User: The target is a UPF0033 domain-containing protein from Gammaproteobacteria.

Target sequence: MKDKSLKIDVRKLPCPLPLLKMKQALNKAEEGDKIVVLATDPASQRDFRSFITQTNHLLTVKKVGNEFHFTVIKQS

Starting nanobody, numbered sequentially along the chain: QVQLVESGGSLVQPGGSLRLSCAASGRTSRIAVTGWFRQAPGKEREFVAAINFIDETTNYADSAKGRFTLSRDNTKNTVYLQMNSLKPDDTAVYYCAASRIAGEILLESDVYYWGQGTQVTVSS

All structures and binding effects here are computed, not measured.

The first step changes the nanobody's Ile101 to Thr, in CDR3. What happens?

Expert: Predicted binding is reduced. Ile101 packs against the target's Arg49, Ile52 and Leu59, and Thr loses the Arg49 contact. Hydrogen bonds to target Thr60 from the binder's Asn52 and Ala102 backbone also disappear. Thr is probably too small and polar for this site, so the parent sequence keeps Ile.

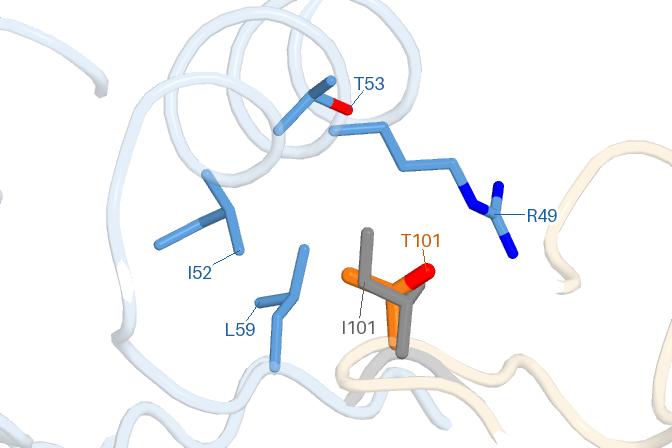
Ile101 to Thr, with the old side chain gray, the new one orange, and target Arg49, Ile52, Thr53 and Leu59 blue. Only one of the repeated predictions is pictured each time, with dashes for its possible hydrogen bonds; the description keeps to bonds found in a majority of the models.

User: What about Ser29 to Asn in CDR1, with Ala102 to Ser in CDR3?

Expert: The pair ranks better and enters the parent sequence. Ser29 only grazes the target, whereas Asn packs against target Gln75 and hydrogen-bonds to it through both side chain and backbone. Ser102 keeps the backbone pairing with target Leu59 and Val61, though positions 52 and 102 lose their bonds to target Thr60. The Gln75 contacts are a plausible source of the gain, but neither substitution is tested alone.

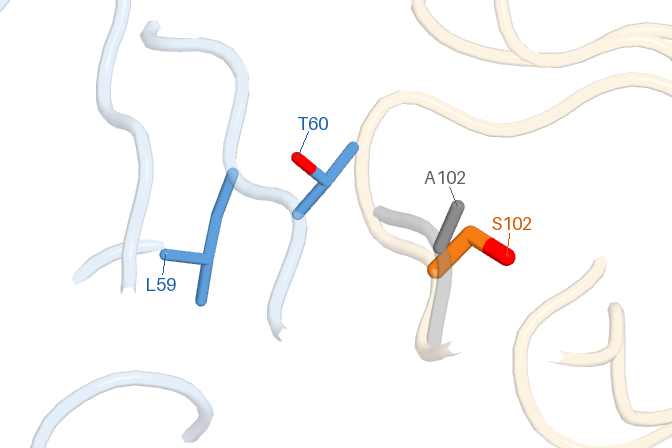
Ala102 to Ser, beside target Leu59 and Thr60.

User: And Ile101 to Leu, Gly103 to Tyr and Glu104 to Val, all in CDR3?

Expert: The modelled interface deteriorates, and none is kept. Ile101 lies between the target's helix (Arg49, Ile52, Thr53) and strand (Leu59), but Leu holds only Leu59. Tyr103 adds packing on target Gln45, Arg49 and Val61, while Val104 gives up Glu's backbone bond to Val61 and its contact with target Lys62. The losses at 101 and 104 may outweigh what the ring adds.

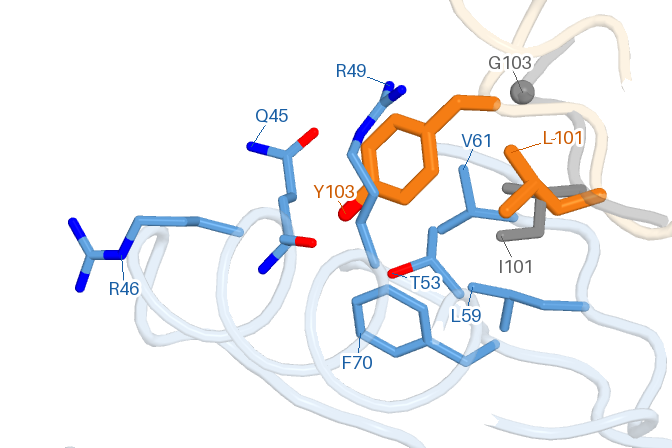
Ile101 to Leu and Gly103 to Tyr, near target Gln45, Arg49, Leu59 and Val61.

User: How does Ser102 to Ile do alone?

Expert: Predicted binding is essentially unchanged, so Ser stays. The backbone pairing with target Leu59 and Val61 persists and the bonds to Thr60 return, while the binder's Ile101 and Glu104 lose some packing. Position 102 seems to work mainly through its backbone.

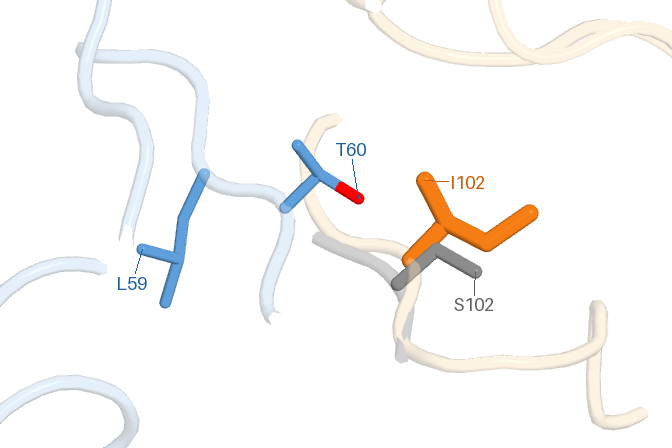
Ser102 to Ile, beside target Leu59 and Thr60.

User: What does Arg30 to His do in CDR1?

Expert: It ranks about the same and is not adopted. His still packs on target Asn56 and bonds to the backbone of target Ser76, but loses Arg's hydrogen bond to Asn56. That bond, and a full positive charge here, appear dispensable.

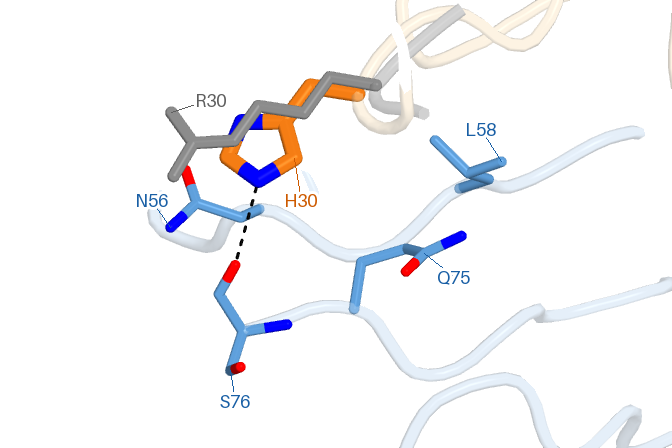
Arg30 to His, near target Asn56, Leu58, Gln75 and Ser76.

User: Next come Arg100 to His, Ile101 to Glu and Tyr112 to Trp, all in CDR3.

Expert: Predicted binding is greatly reduced, and the parent sequence stands. Arg100 hydrogen-bonds to the backbone of target Ile52, Thr53, Thr55 and His57, where the helix ends. It also packs on Asn56 and Leu58 and pairs with the Leu59 backbone. The shorter His retains almost none of this. Glu101 forms a salt bridge with target Arg49 but leaves Ile52 and Thr53, and Trp112 replaces a hydrogen bond to Thr53 with packing. Losing Arg's network is the likeliest cause, though the substitutions cannot be separated.

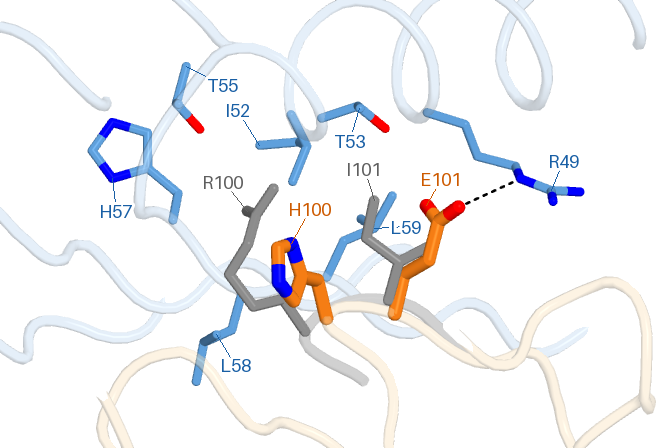
Arg100 to His and Ile101 to Glu, near target Arg49, Ile52, Thr53, Thr55, His57 and Leu59.

User: What about Ser99 to Ala, in the same loop?

Expert: The modelled interface improves, and Ala99 joins the parent sequence. Neither Ser nor Ala touches the target consistently, so direct contacts do not explain this. The neighboring Arg100 gains packing on target His57, which suggests that Ala may help position the loop.

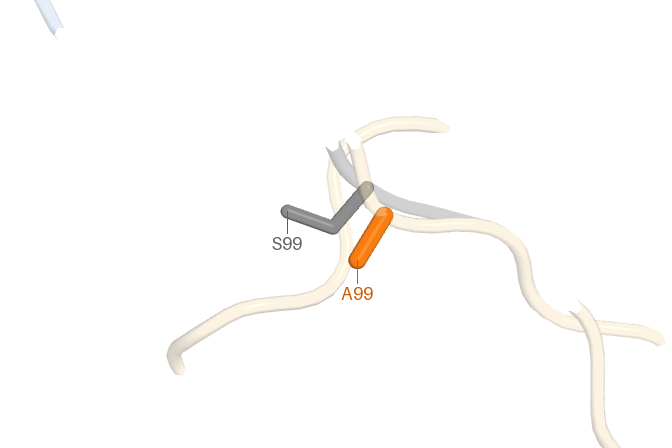
Ser99 to Ala, with no target residue close enough to be drawn.

User: And Arg30 to Leu, with Asp55 to Leu in CDR2 and Tyr112 to Leu?

Expert: Predicted binding is improved, and all three are carried forward. Leu30 keeps the packing on target Asn56, while the binder's Arg27 takes over the bond to the Ser76 backbone. Leu55 trades a salt bridge with target Lys62 for packing on Thr60, and the binder's Ile54 gains contact with target Leu58. Leu112 makes no lasting contact. Nonpolar cover may suit this strand better than an exposed charge pair, but no single substitution can be credited.

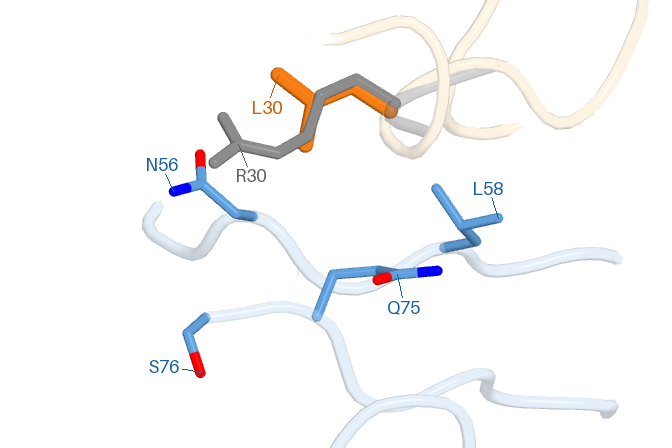
Arg30 to Leu, near target Asn56, Leu58, Gln75 and Ser76.

User: How do Leu30 to Gln and Asp110 to Gln, in CDR3, fare?

Expert: They rank worse and are dropped. Gln30 still packs on target Asn56, but neutral Gln110 loses Asp's salt bridge with target Arg49 and makes no stable contact in its place. That loss is the more visible explanation, although added polarity at 30 may contribute.

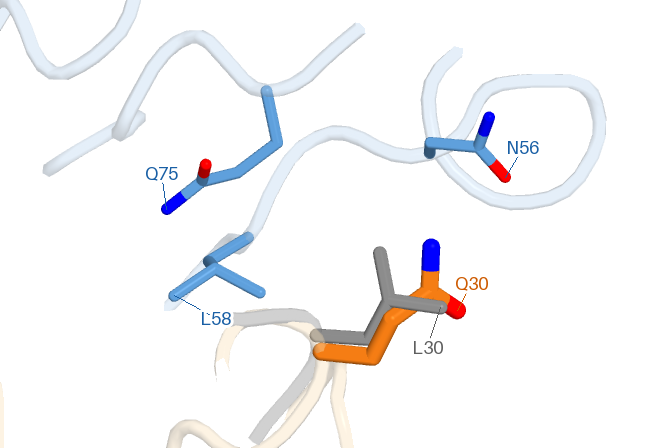
Leu30 to Gln, near target Asn56, Leu58 and Gln75.

User: What happens with Ser102 to Gly?

Expert: Predicted binding is reduced, so Ser remains. Gly still pairs with target Leu59 and Val61 but loses the backbone bond to Thr60. The binder's Glu104 also loses its bond to Val61, and Arg100 its packing on target His57. Since Ala, Ser and Ile are all accommodated here, Gly's flexibility may be loosening the loop.

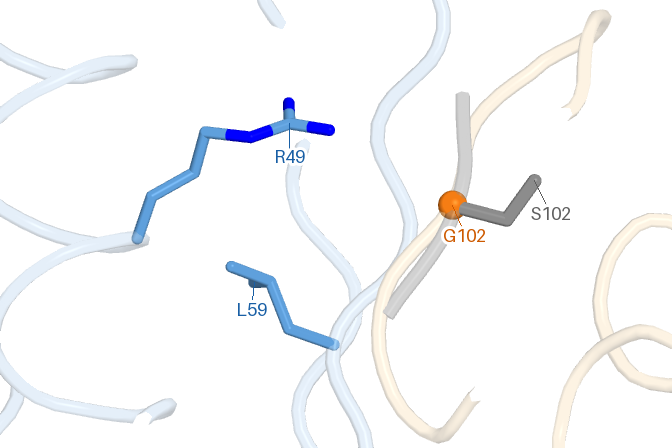
Ser102 to Gly, near target Arg49 and Leu59.

User: And Leu30 to Asp?

Expert: The modelled interface deteriorates, and Leu stays. Asp only brushes target Asn56, where Leu packs, and the binder's Asn29 loses its side-chain bond and packing with target Gln75. Arg, His and Leu all reach Asn56, so a short, negatively charged side chain seems a poor match.

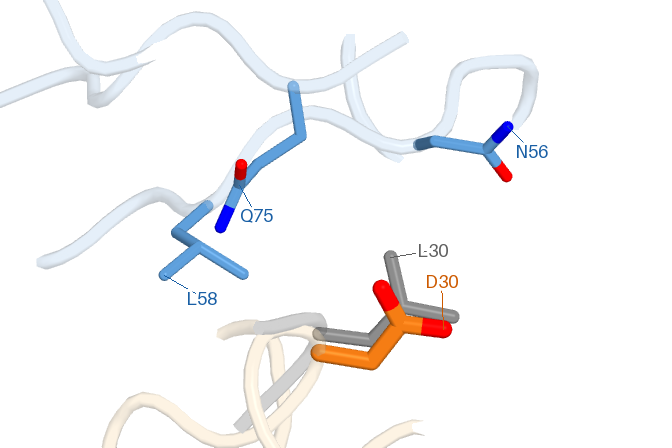
Leu30 to Asp, near target Asn56, Leu58 and Gln75.

User: What about Leu55 to Glu, Ile101 to Phe and Glu104 to Leu?

Expert: This ranks far worse, leaving the parent sequence as it is. Glu55 gains hydrogen bonds to target Thr60 and Thr71 and a salt bridge with Lys62. However, Phe101 leaves the helix residues Ile52 and Thr53 and reaches Val61, while Leu104 loses the Val61 backbone bond and the Lys62 contact. The new polar contacts apparently cannot make up for a disturbed CDR3.

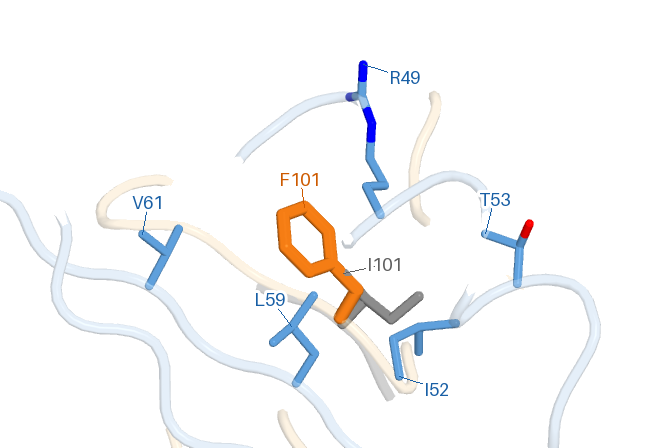
Ile101 to Phe, near target Arg49, Ile52, Thr53, Leu59 and Val61.

User: What does Ala32 to Met do in CDR1?

Expert: Predicted binding barely moves, and Ala is retained. Met keeps the packing on target Leu58 and extends to Thr60, but the binder's Ser102 and Glu104 lose their backbone bonds to target Val61. The gain and loss may cancel.

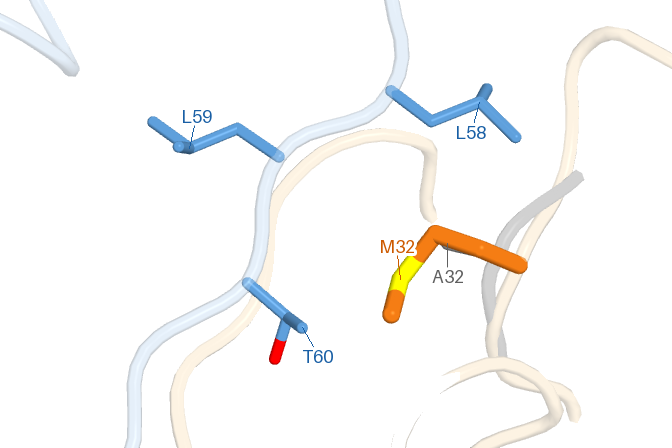
Ala32 to Met, beside target Leu58, Leu59 and Thr60.

User: And Leu30 to Gln, Ala32 to Ser and Ser102 to Asp?

Expert: The modelled interface deteriorates sharply, and all three are discarded. Gln30 now scarcely reaches target Asn56, and the binder's Glu104 loses its bond to target Val61. Yet Ser32 still packs on target Leu58, and Asp102 keeps its backbone bonds. The contacts hardly explain so large a drop, though partly burying polar groups could be costly.

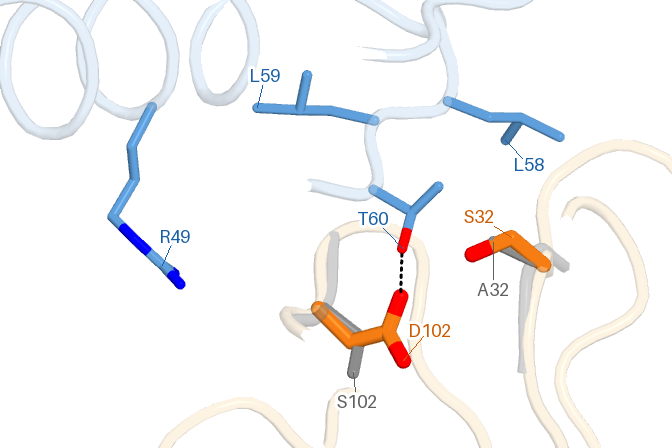
Ser102 to Asp and Ala32 to Ser, near target Arg49, Leu58, Leu59 and Thr60.

User: How about Leu55 to Asn with Ile101 to Phe?

Expert: The pair ranks worse and is not kept. Asn55 loses most of Leu's contact with target Thr60, and Phe101 again misses target Ile52 and Thr53. The binder's Glu104 loses its hold on target Val61 and Lys62 even though it is not substituted, which hints that the bulky ring displaces the loop.

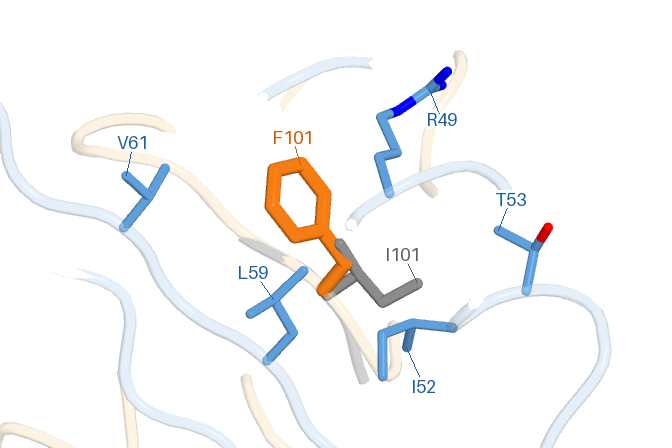
Ile101 to Phe, among target Arg49, Ile52, Thr53, Leu59 and Val61.

User: What follows from Arg27 to Ala in CDR1, with Gly103 to Trp?

Expert: Predicted binding is strongly reduced, so the parent sequence holds. Ala27 cannot make Arg's bond to the backbone of target Ser76. Trp103 hydrogen-bonds to target Gln45 and packs on Arg49, Leu59 and Val61, where Gly has little contact. But the binder's Ile101 loses Arg49, and Ser102 and Glu104 lose their bonds to Val61. The ring may pry CDR3 off the strand, though its effect is not isolated.

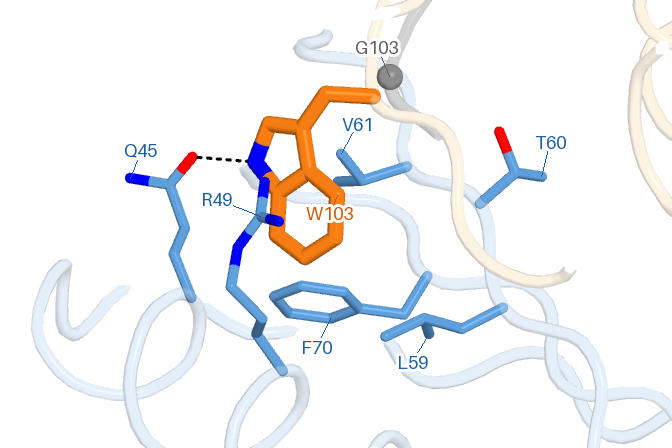
Gly103 to Trp, near target Gln45, Arg49, Leu59 and Val61.

User: And Asn29 to Tyr?

Expert: Predicted binding is about unchanged, and Asn stays. Tyr keeps the packing and backbone bond with target Gln75 but not the side-chain bond, and the binder's Arg27 loses its bond to target Ser76. Neither lost bond looks essential.

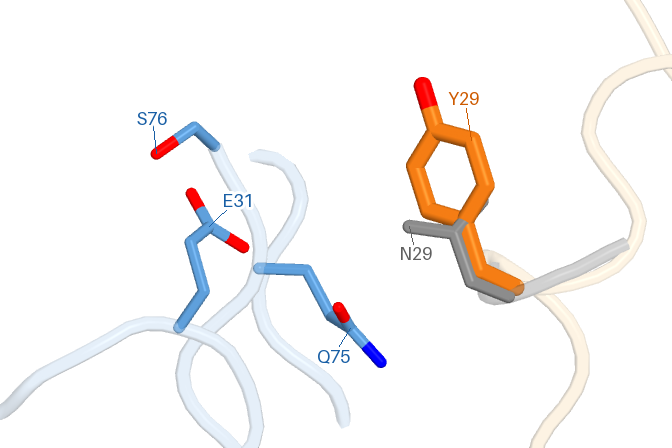
Asn29 to Tyr, near target Glu31, Gln75 and Ser76.

User: Which design is best overall, and what does this target want from a binder?

Expert: The best carries Ser29 to Asn, Arg30 to Leu, Asp55 to Leu, Ser99 to Ala, Ala102 to Ser and Tyr112 to Leu. It ranks far better than the start, and its interface is predicted with confidence.

Final sequence: QVQLVESGGSLVQPGGSLRLSCAASGRTNLIAVTGWFRQAPGKEREFVAAINFILETTNYADSAKGRFTLSRDNTKNTVYLQMNSLKPDDTAVYYCAAARISGEILLESDVLYWGQGTQVTVSS

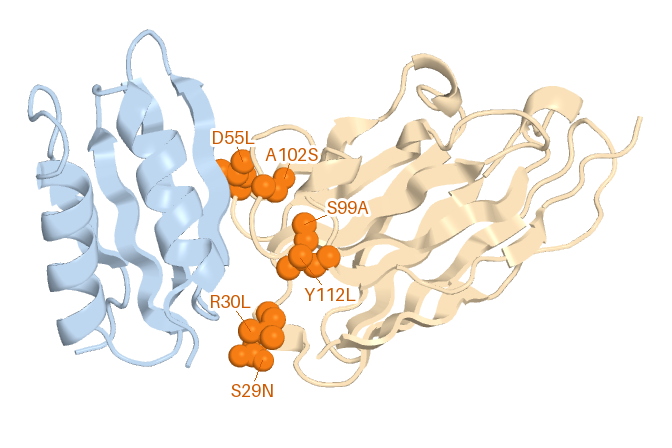
The final complex, with the target pale blue, the binder pale orange and side chains that differ from the start as orange spheres.

The predictions favor a CDR3 that pairs its backbone with the target's Leu59 to Val61 strand. On the binder, they favor Arg100 to hydrogen-bond to the end of the target helix, Ile101 to fit between helix and strand, and Asp110 to meet target Arg49. Ala at 99, Ser or Ile at 102, Gly at 103 and Glu at 104 appear to support this arrangement.

Around that core, they favor nonpolar binder residues: Leu30 on target Asn56, Ala32 on Leu58, and Ile54 and Leu55 over Thr60. Either Asn or Tyr at 29 can pack on target Gln75.

Thr101, Gly102 and Asp30 each reduce predicted binding alone. Other replacements at 100, 101, 104 and 110, and aromatic rings at 103, also look best avoided, though that evidence comes only from combined substitutions. In these models, extra contacts do not pay when they come with a loss of CDR3's hold on the helix and strand.